# Fitting a helical minibinder to an ArsR-type domain

The site on this HTH ArsR-type domain-containing protein from Companilactobacillus poses a mixed chemical problem. Its helices expose aliphatic and aromatic side chains beside histidine, arginine and polar loops. A binder has to cover the oily surface while accommodating the polar groups around it.

Target sequence: MTIEQTVKVHRALGDITRFKIVLHLQNGRSLCPSDLSHELNEIPASTLSHHLKVLIDCGLLIREKSGTYIDYSLNFKIAEKFLTKIEIGD

Starting binder, 73 residues: SKYPENFELPWSIFENYIKFRKNIKQNRGAEEEELLEELDEAFESSFAVLLRVLGPAGAEELKALFRKAIEEL

Predicted complex (target, then binder):
């Protein structure tokens, strides 16, 4: 990961709603948009869609289509790349 | 070690930031220094949110861990 992408990740997590989305997807969970809206006190669909796009664009989330359903989960490959992409000389 | 159920990924991001700051070289160019300032500001925002999510007891524990990590630099 570049410094630019790392900045995007921290900026994405500098919002309480997006942070809560990440928390609900911990431990290998996969949730659809309606489940996420439910967990977030029924926030508007357009607001949720925006937050999910920010999280996908920074690389924290993966969108997967399964038949007619769309599910979101964490991208652990990006988390591991923080360490390897940031460190110099270690 | 395995991800703990509660904070594995957000904690990983915090730990990675600390390790990055430990290993930063002072020889970076002006453009990279600006990006590092952006990173510090972005991390501060994410850390503030993490402290709010943890609540008072959890926040105090994380601050103590952060202080200890900074002292070990």
């Amino acid at each position: 990961m570049t410094i630019e992408q790392t900045v995007k990740v921290h900026r994405a997590l500098g919002d309480i709603t997006r942070f809560k989305i990440v928390l609900h997807l911990q431990n290998g969970r996969s949730l659809c948009p309606s489940d996420l809206s439910h967990e977030l006190n029924e926030i508007p669909a357009s607001t949720l869609s925006h937050h999910l796009k920010v999280l996908i664009d920074c690389g924290l989330l993966i969108r997967e289509k399964s038949g007619t359903y769309i599910d979101y989960s964490l991208n652990f490959k990006i988390a591991e790349k923080f360490l390897t992409k940031i460190e110099i000389g270690d | 070690s395995k991800y703990p159920e509660n904070f594995e990924l957000p904690w990983s991001i915090f730990e990675n930031y600390i390790k990055f700051r430990k290993n930063i070289k002072q020889n970076r160019g002006a453009e990279e220094e600006e990006l590092l300032e952006e990173l510090d500001e972005a991390f501060e925002s994410s850390f503030a949110v993490l402290l709010r999510v943890l609540g008072p007891a959890g926040a105090e524990e994380l601050k103590a861990l952060f202080r200890k990590a900074i002292e070990e630099l």

All structures and outcomes here were computed, and none was measured.

In the starting model, two binder helices met the target. The first reached target L13, F19 and F82, while the second ran from target I3 past H10 to F19. Each variant was made from the best design so far and compared with it.

## P10A

Following P10A, the binder was predicted to bind more strongly. Proline and alanine both touched target F19 from the first helix. Binder L9 gained contact with target Q26, while binder I13 lost target F82. Alanine restores the backbone NH that proline lacks, so a more regular helix may explain the gain. The edit was carried forward.

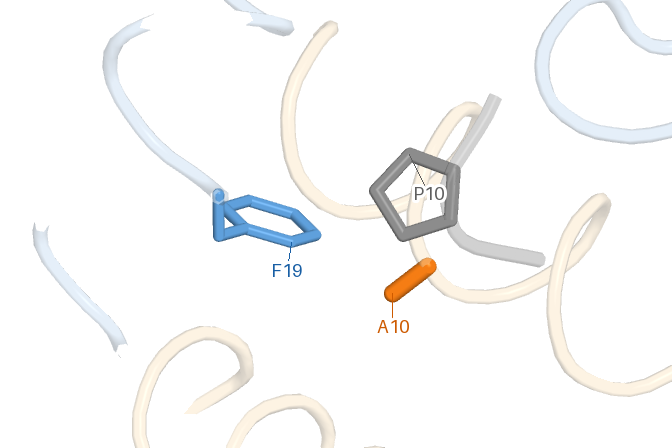
P10A near target F19, with the old binder laid onto the new pose, the old side chain gray, the new one orange and target residues blue. Only one of the repeated predictions is pictured each time, with dashes for its possible hydrogen bonds; the discussion ignores those that don't recur across predictions.

## I13D/R52V

I13D/R52V amounted to a large downgrade in predicted binding. Binder I13 had nestled against target L13, F19 and L83, whereas aspartate offered only a hydrogen bond to target H10. On the second helix, valine scarcely reached target I16, which R52 had covered. A charge beside an oily patch is a plausible cost, although the two edits were not separated.

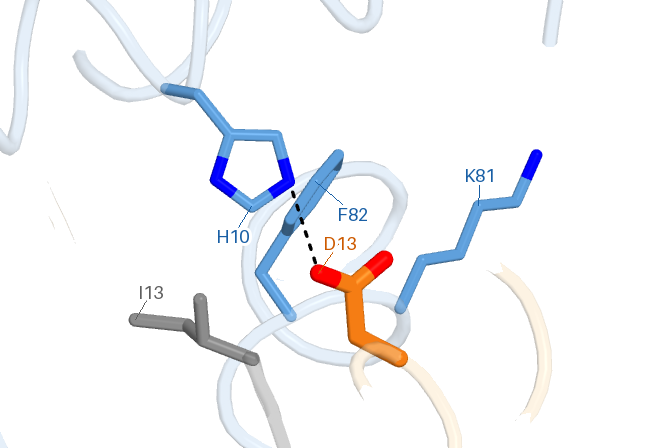
I13D with target H10, K81 and F82, the old binder laid onto the new pose.

## S12Q/F20S

Put simply, S12Q/F20S made the modelled binder stick less tightly. Glutamine preserved serine's contact with target L83 and its hydrogen bond to the target T84 backbone. Serine at position 20, however, hardly reached target I3 and T6, where the phenyl ring had rested. Binder E38 also lost its salt bridge to target R11. The missing ring is a reasonable suspect, but was not tested alone.

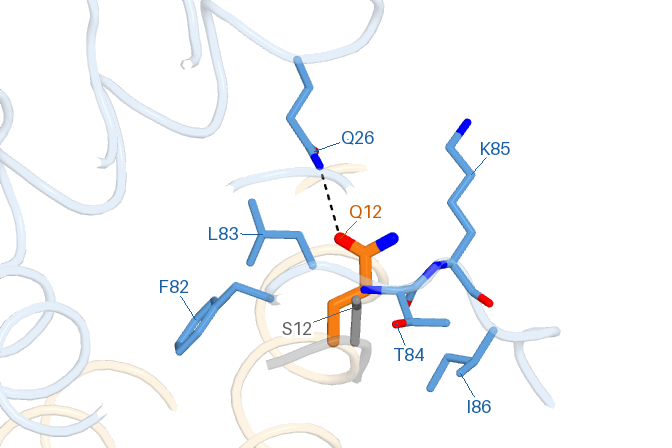
S12Q with target Q26, F82, L83, T84, K85 and I86.

## V53I

Predicted affinity after V53I stood below that of the best design so far. Both residues touched target I16 and F19, so the extra carbon found no new partner. Across the interface, binder A10 lost target F19 and binder L9 lost target V22. The larger side chain may have nudged the first helix out of place.

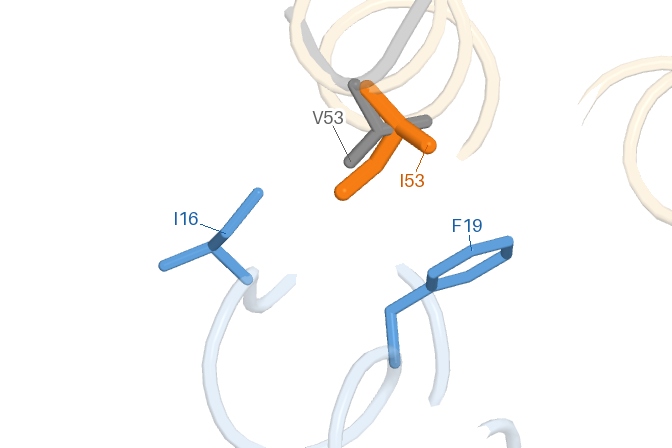
V53I beside target I16 and F19.

## K2R

Taken on its own, K2R appeared neutral for predicted binding. Neither lysine nor arginine in this binder loop held a steady target contact, and the charge was unchanged. Lysine was retained.

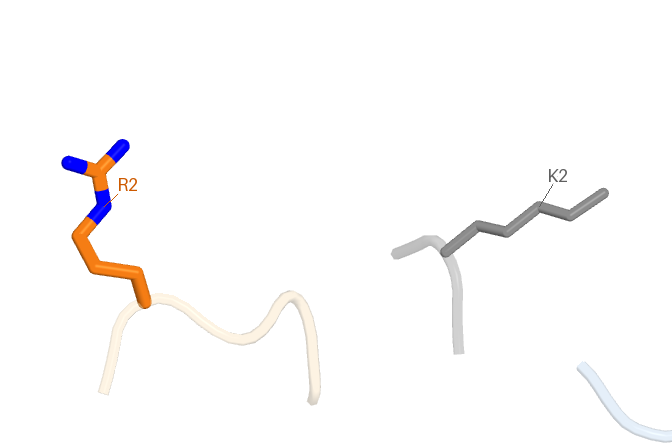
K2R, with the old binder laid onto the new pose and no target residue close enough to draw.

## S46L

The computed effect of S46L left binding comparable to that of the best design so far. Serine, on the second helix, had hydrogen-bonded to target H10 and touched target L13. Leucine gave up the bond, stayed against both residues and reached target F19, which binder L9 and A10 no longer touched. These gains and losses may have cancelled, and serine stayed.

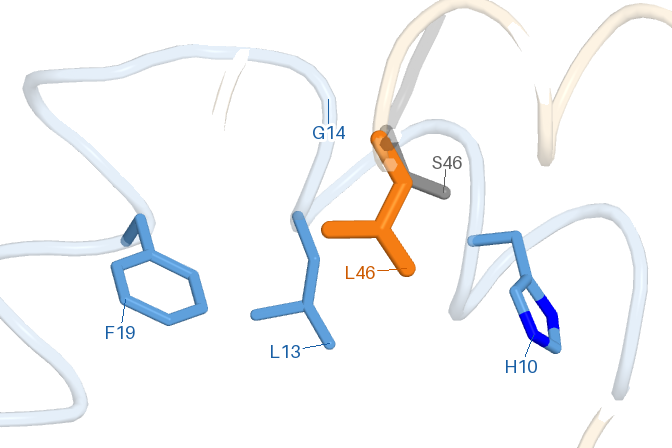
S46L with target H10, L13, G14 and F19.

## I13Q

Following I13Q, the binder was predicted to bind far more weakly. Glutamine kept target L13 and gained contact with target F82, including a hydrogen bond between backbones, but lost target F19 and L83. Together with the aspartate variant, this single edit suggested that position 13 needs a hydrophobic side chain to fill the space among those residues.

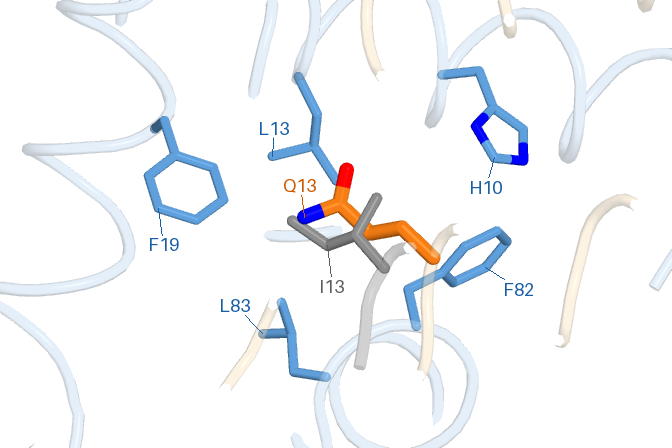
I13Q among target H10, L13, F19, F82 and L83.

## L50I/V53I

L50I/V53I was a downgrade to predicted binding. Position 50 still met target F19, and position 53 still met target I16 and F19. As with V53I alone, binder L9 lost target V22 and A10 lost target F19; this time binder I13 also left target L13. Shape seemed to matter even among similar hydrocarbons, although the contribution of L50I remained unknown.

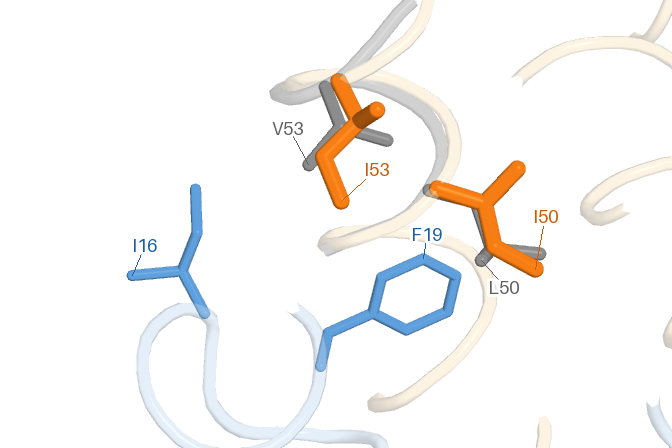
L50I/V53I beside target I16 and F19.

## L35Y/S46N

With L35Y/S46N, the binder was expected to stick much less tightly. Tyrosine on the second helix kept leucine's contact with target I3 but lost target E4. Asparagine still hydrogen-bonded to target H10 and touched target L13, though it no longer lay snugly against the histidine. Binder S12 lost its bond to the target T84 backbone. These modest changes did not clearly explain so large a drop.

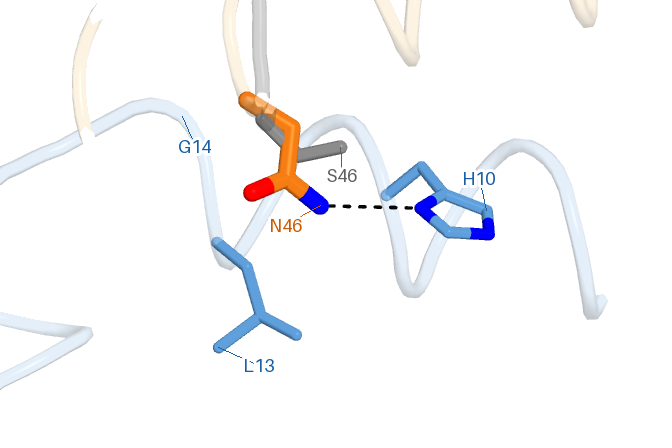
S46N with target H10, L13 and G14.

## A10F/A42L

Predicted affinity after A10F/A42L fell far below that of the best design so far. Binder A10 had faced target F19, and A42 had sat against target V7, H10 and R11. With both enlarged, no reliable binding arrangement emerged, so new contacts could not be assigned. Crowding at either closely fitted position could have been responsible.

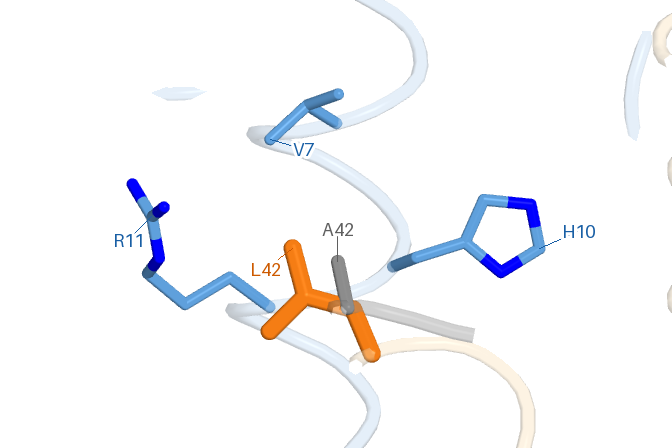
A42L with target V7, H10 and R11.

## L9G/E15K

Taken together, L9G/E15K appeared to disfavor binding in the model. Binder L9 had spanned target F19, V22, L23, Q26 and L83, whereas glycine only brushed target Q26, F82 and L83. E15 had merely grazed target I88, and lysine found no lasting partner. Glycine removes hydrophobic surface and tends to loosen helices, making it the likelier cause, though the charge reversal may have contributed.

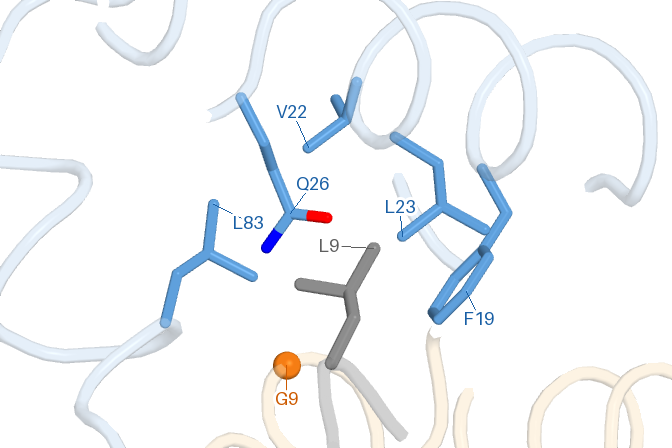
L9G with target F19, V22, L23, Q26 and L83.

## F43W

F43W sharply reduced predicted binding. Tryptophan touched target H10 just as phenylalanine had. Around it, binder L39 lost target T6, A10 lost target F19, and S12 lost its bond to the target T84 backbone. Binder N16 gained a hydrogen bond to target H10, but the bulkier ring probably disturbed the seating of both helices.

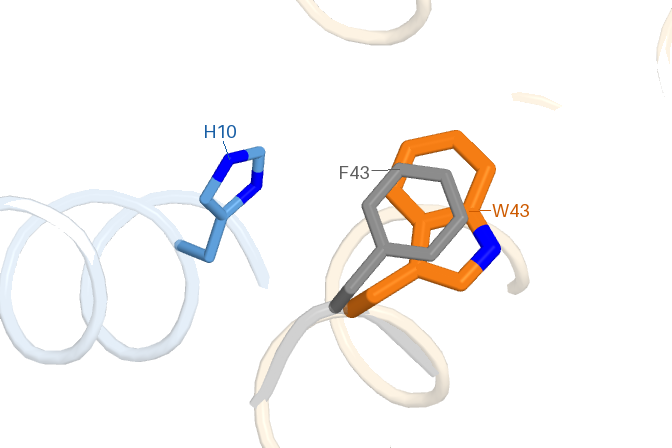
F43W beside target H10.

## E5R/Y17Q

Following E5R/Y17Q, the binder was predicted to bind more strongly. On the first helix, E5 had only skimmed target L23, Q26 and N27. Arginine lay against target L23 and hydrogen-bonded to its backbone. Y17 had hardly reached target H10, whereas glutamine both touched and hydrogen-bonded to it.

Flexible polar side chains can suit such places, laying their carbon segments on the surface while their tips find a partner. Some contacts were lost, including binder A42 with target R11, and neither edit could be credited alone. Both were carried forward into the new best design so far.

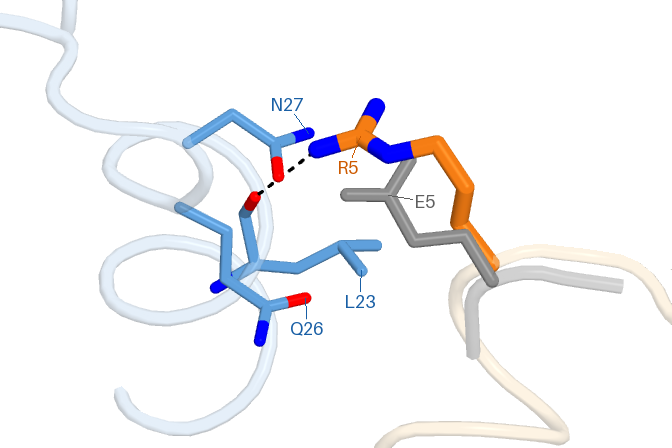
E5R with target L23, Q26 and N27.

## L9M/N16R

L9M/N16R was a severe downgrade to computed binding. Methionine kept target F19, L23 and L83, exchanging target Q26 for I86. Binder N16 had hydrogen-bonded to the backbones of target F82 and T84 and touched F82 and I86. The longer arginine instead bonded to the target E80 backbone and touched target K81. Binder R5 also lost its bond to target L23. Asparagine's short amide may fit this stretch of backbone better, but methionine could share the blame.

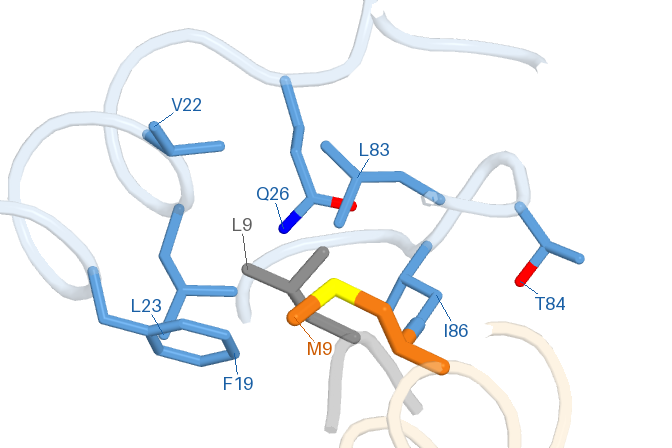
L9M among target F19, V22, L23, Q26, L83, T84 and I86.

## N6R/S12A

N6R/S12A made the modelled binder stick far less tightly. Binder N6 had touched target L23, while arginine made no stable contact. S12 had by now come to rest against target T84, bonding to the target K85 backbone. Alanine, lacking a hydroxyl, touched target F82 and L83 instead. Binder R5 and N16 lost their bonds to target L23 and T84, respectively, suggesting that these polar contacts depended on one another.

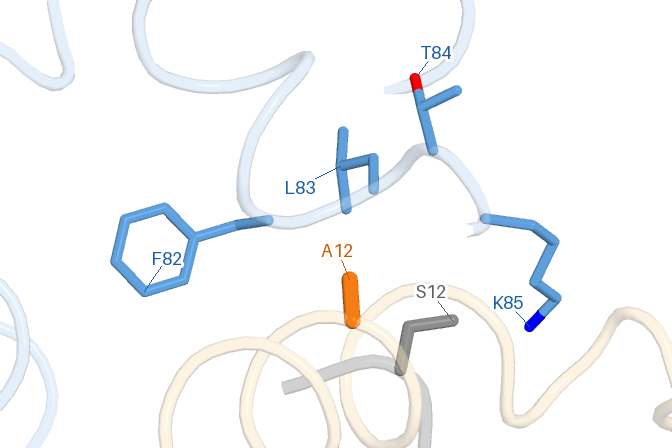
S12A with target F82, L83, T84 and K85.

## L39V

Predicted affinity after L39V stood far below that of the best design so far. From the second helix, leucine had covered target I3, T6 and V7, while the shorter valine only grazed I3 and V7. The first helix's contacts changed too: binder Y3 and W11 gained target I88, but N16 lost target T84 and I86. Leucine's reach seemed to help seat the whole binder.

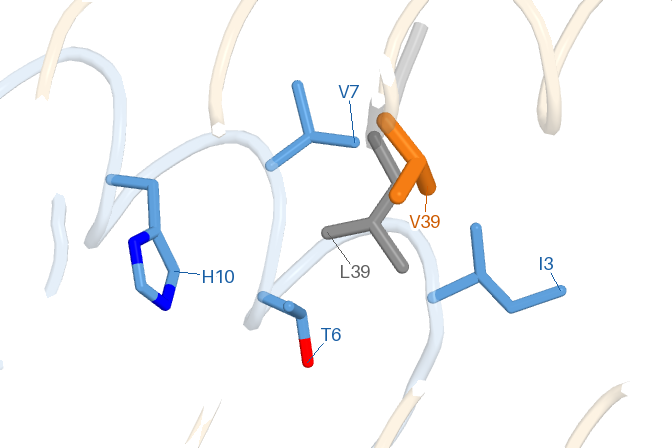
L39V with target I3, T6, V7 and H10.

## R5I/L36M

As a pair, R5I/L36M strongly disfavored predicted binding. Isoleucine, which has no polar tip, lost both the contact and the backbone hydrogen bond that arginine had made with target L23. Binder L36 had barely reached target I3, and methionine made no steady contact. The result was consistent with a useful role for R5, without isolating it.

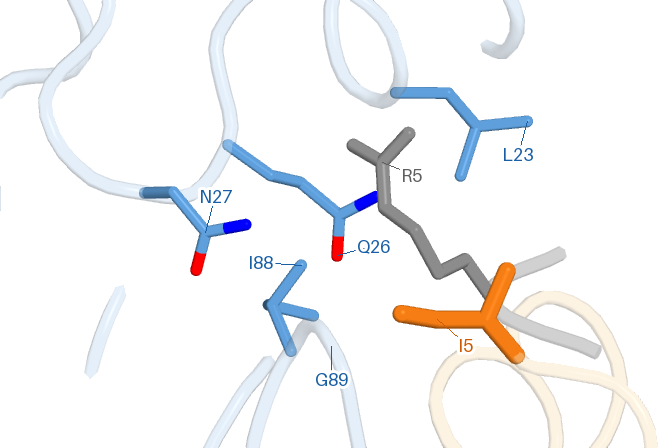
R5I with target L23, Q26, N27, I88 and G89.

## E8R

The computed effect of E8R was a large loss of binding. Glutamate on the first helix had no regular target partner, whereas arginine formed salt bridges with target E87 and D90. Meanwhile, binder N16 lost target I86 and its bond to the T84 backbone, and binder F20 lost target M1. Engaging the target's acidic tail may have drawn it away from a better arrangement.

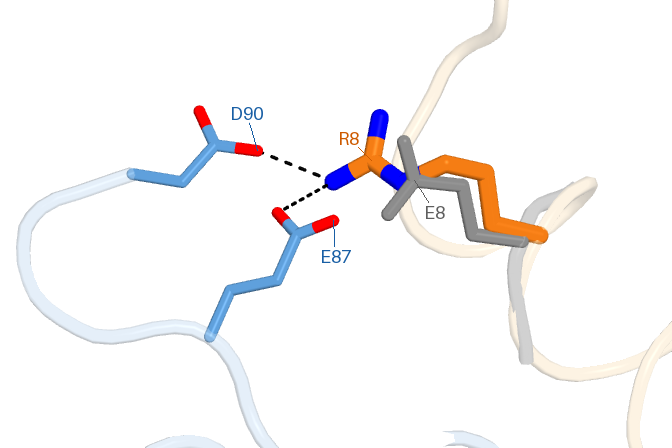
E8R with target E87 and D90.

## K2R with R5 and Q17 present

Following K2R in this background, the binder was predicted to bind about as strongly as before. Again, neither loop residue engaged the target consistently, and lysine was kept.

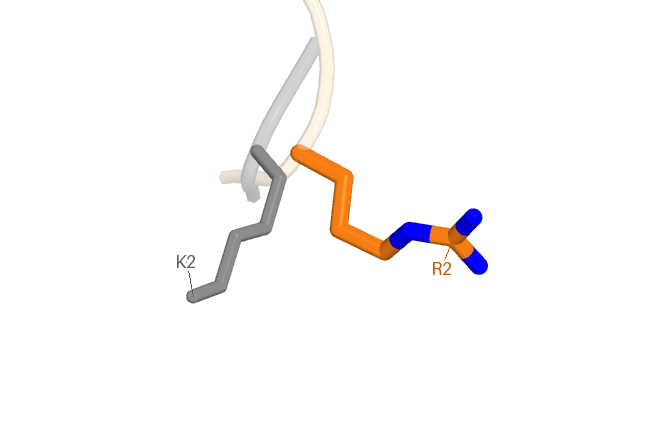
K2R with the old binder laid onto the new pose, and no target residue near enough to be shown.

## What this target wants from a binder

The best design overall carried E5R/P10A/Y17Q. It was predicted to bind far better than the starting design, with a confidently modelled interface.

Final sequence: SKYPRNFELAWSIFENQIKFRKNIKQNRGAEEEELLEELDEAFESSFAVLLRVLGPAGAEELKALFRKAIEEL

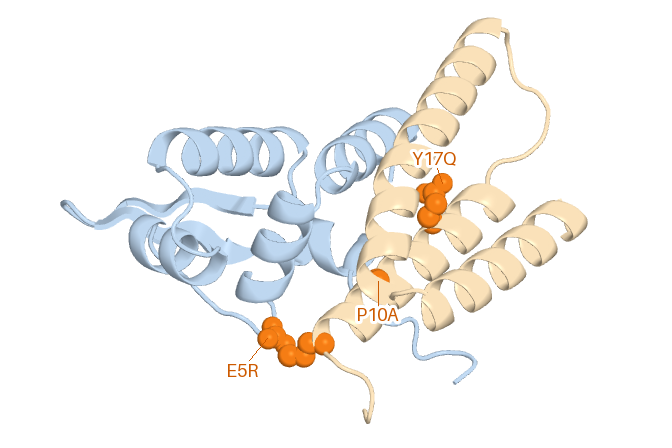
The whole final complex, with the target pale blue, the binder pale orange and side chains that differ from the start as orange spheres.

The predictions favored a closely fitted hydrophobic center. Binder L9 and I13 covered the patch around target F19 and L83, while A10, V49, L50 and V53 also met F19. Binder L39 and F20 covered target I3 and T6. The clearest preferences, from single edits, were isoleucine over glutamine at 13, leucine over valine at 39, alanine over proline at 10, phenylalanine over tryptophan at 43 and valine over isoleucine at 53. Paired edits hinted that positions 10 and 42 should stay small.

Around that center, the predictions favored polar groups with the right reach: binder R5 at the target L23 backbone, Q17 at target H10, and S12 and N16 along the backbone from target F82 to K85. Most of this evidence came from paired edits. Position 46 tolerated serine or leucine, and position 2 lysine or arginine.

The models argued against putting polar groups in the hydrophobic center, shortening its large side chains, or enlarging those that already fitted. Even new salt bridges to the target's tail accompanied weaker predicted binding when established contacts were lost.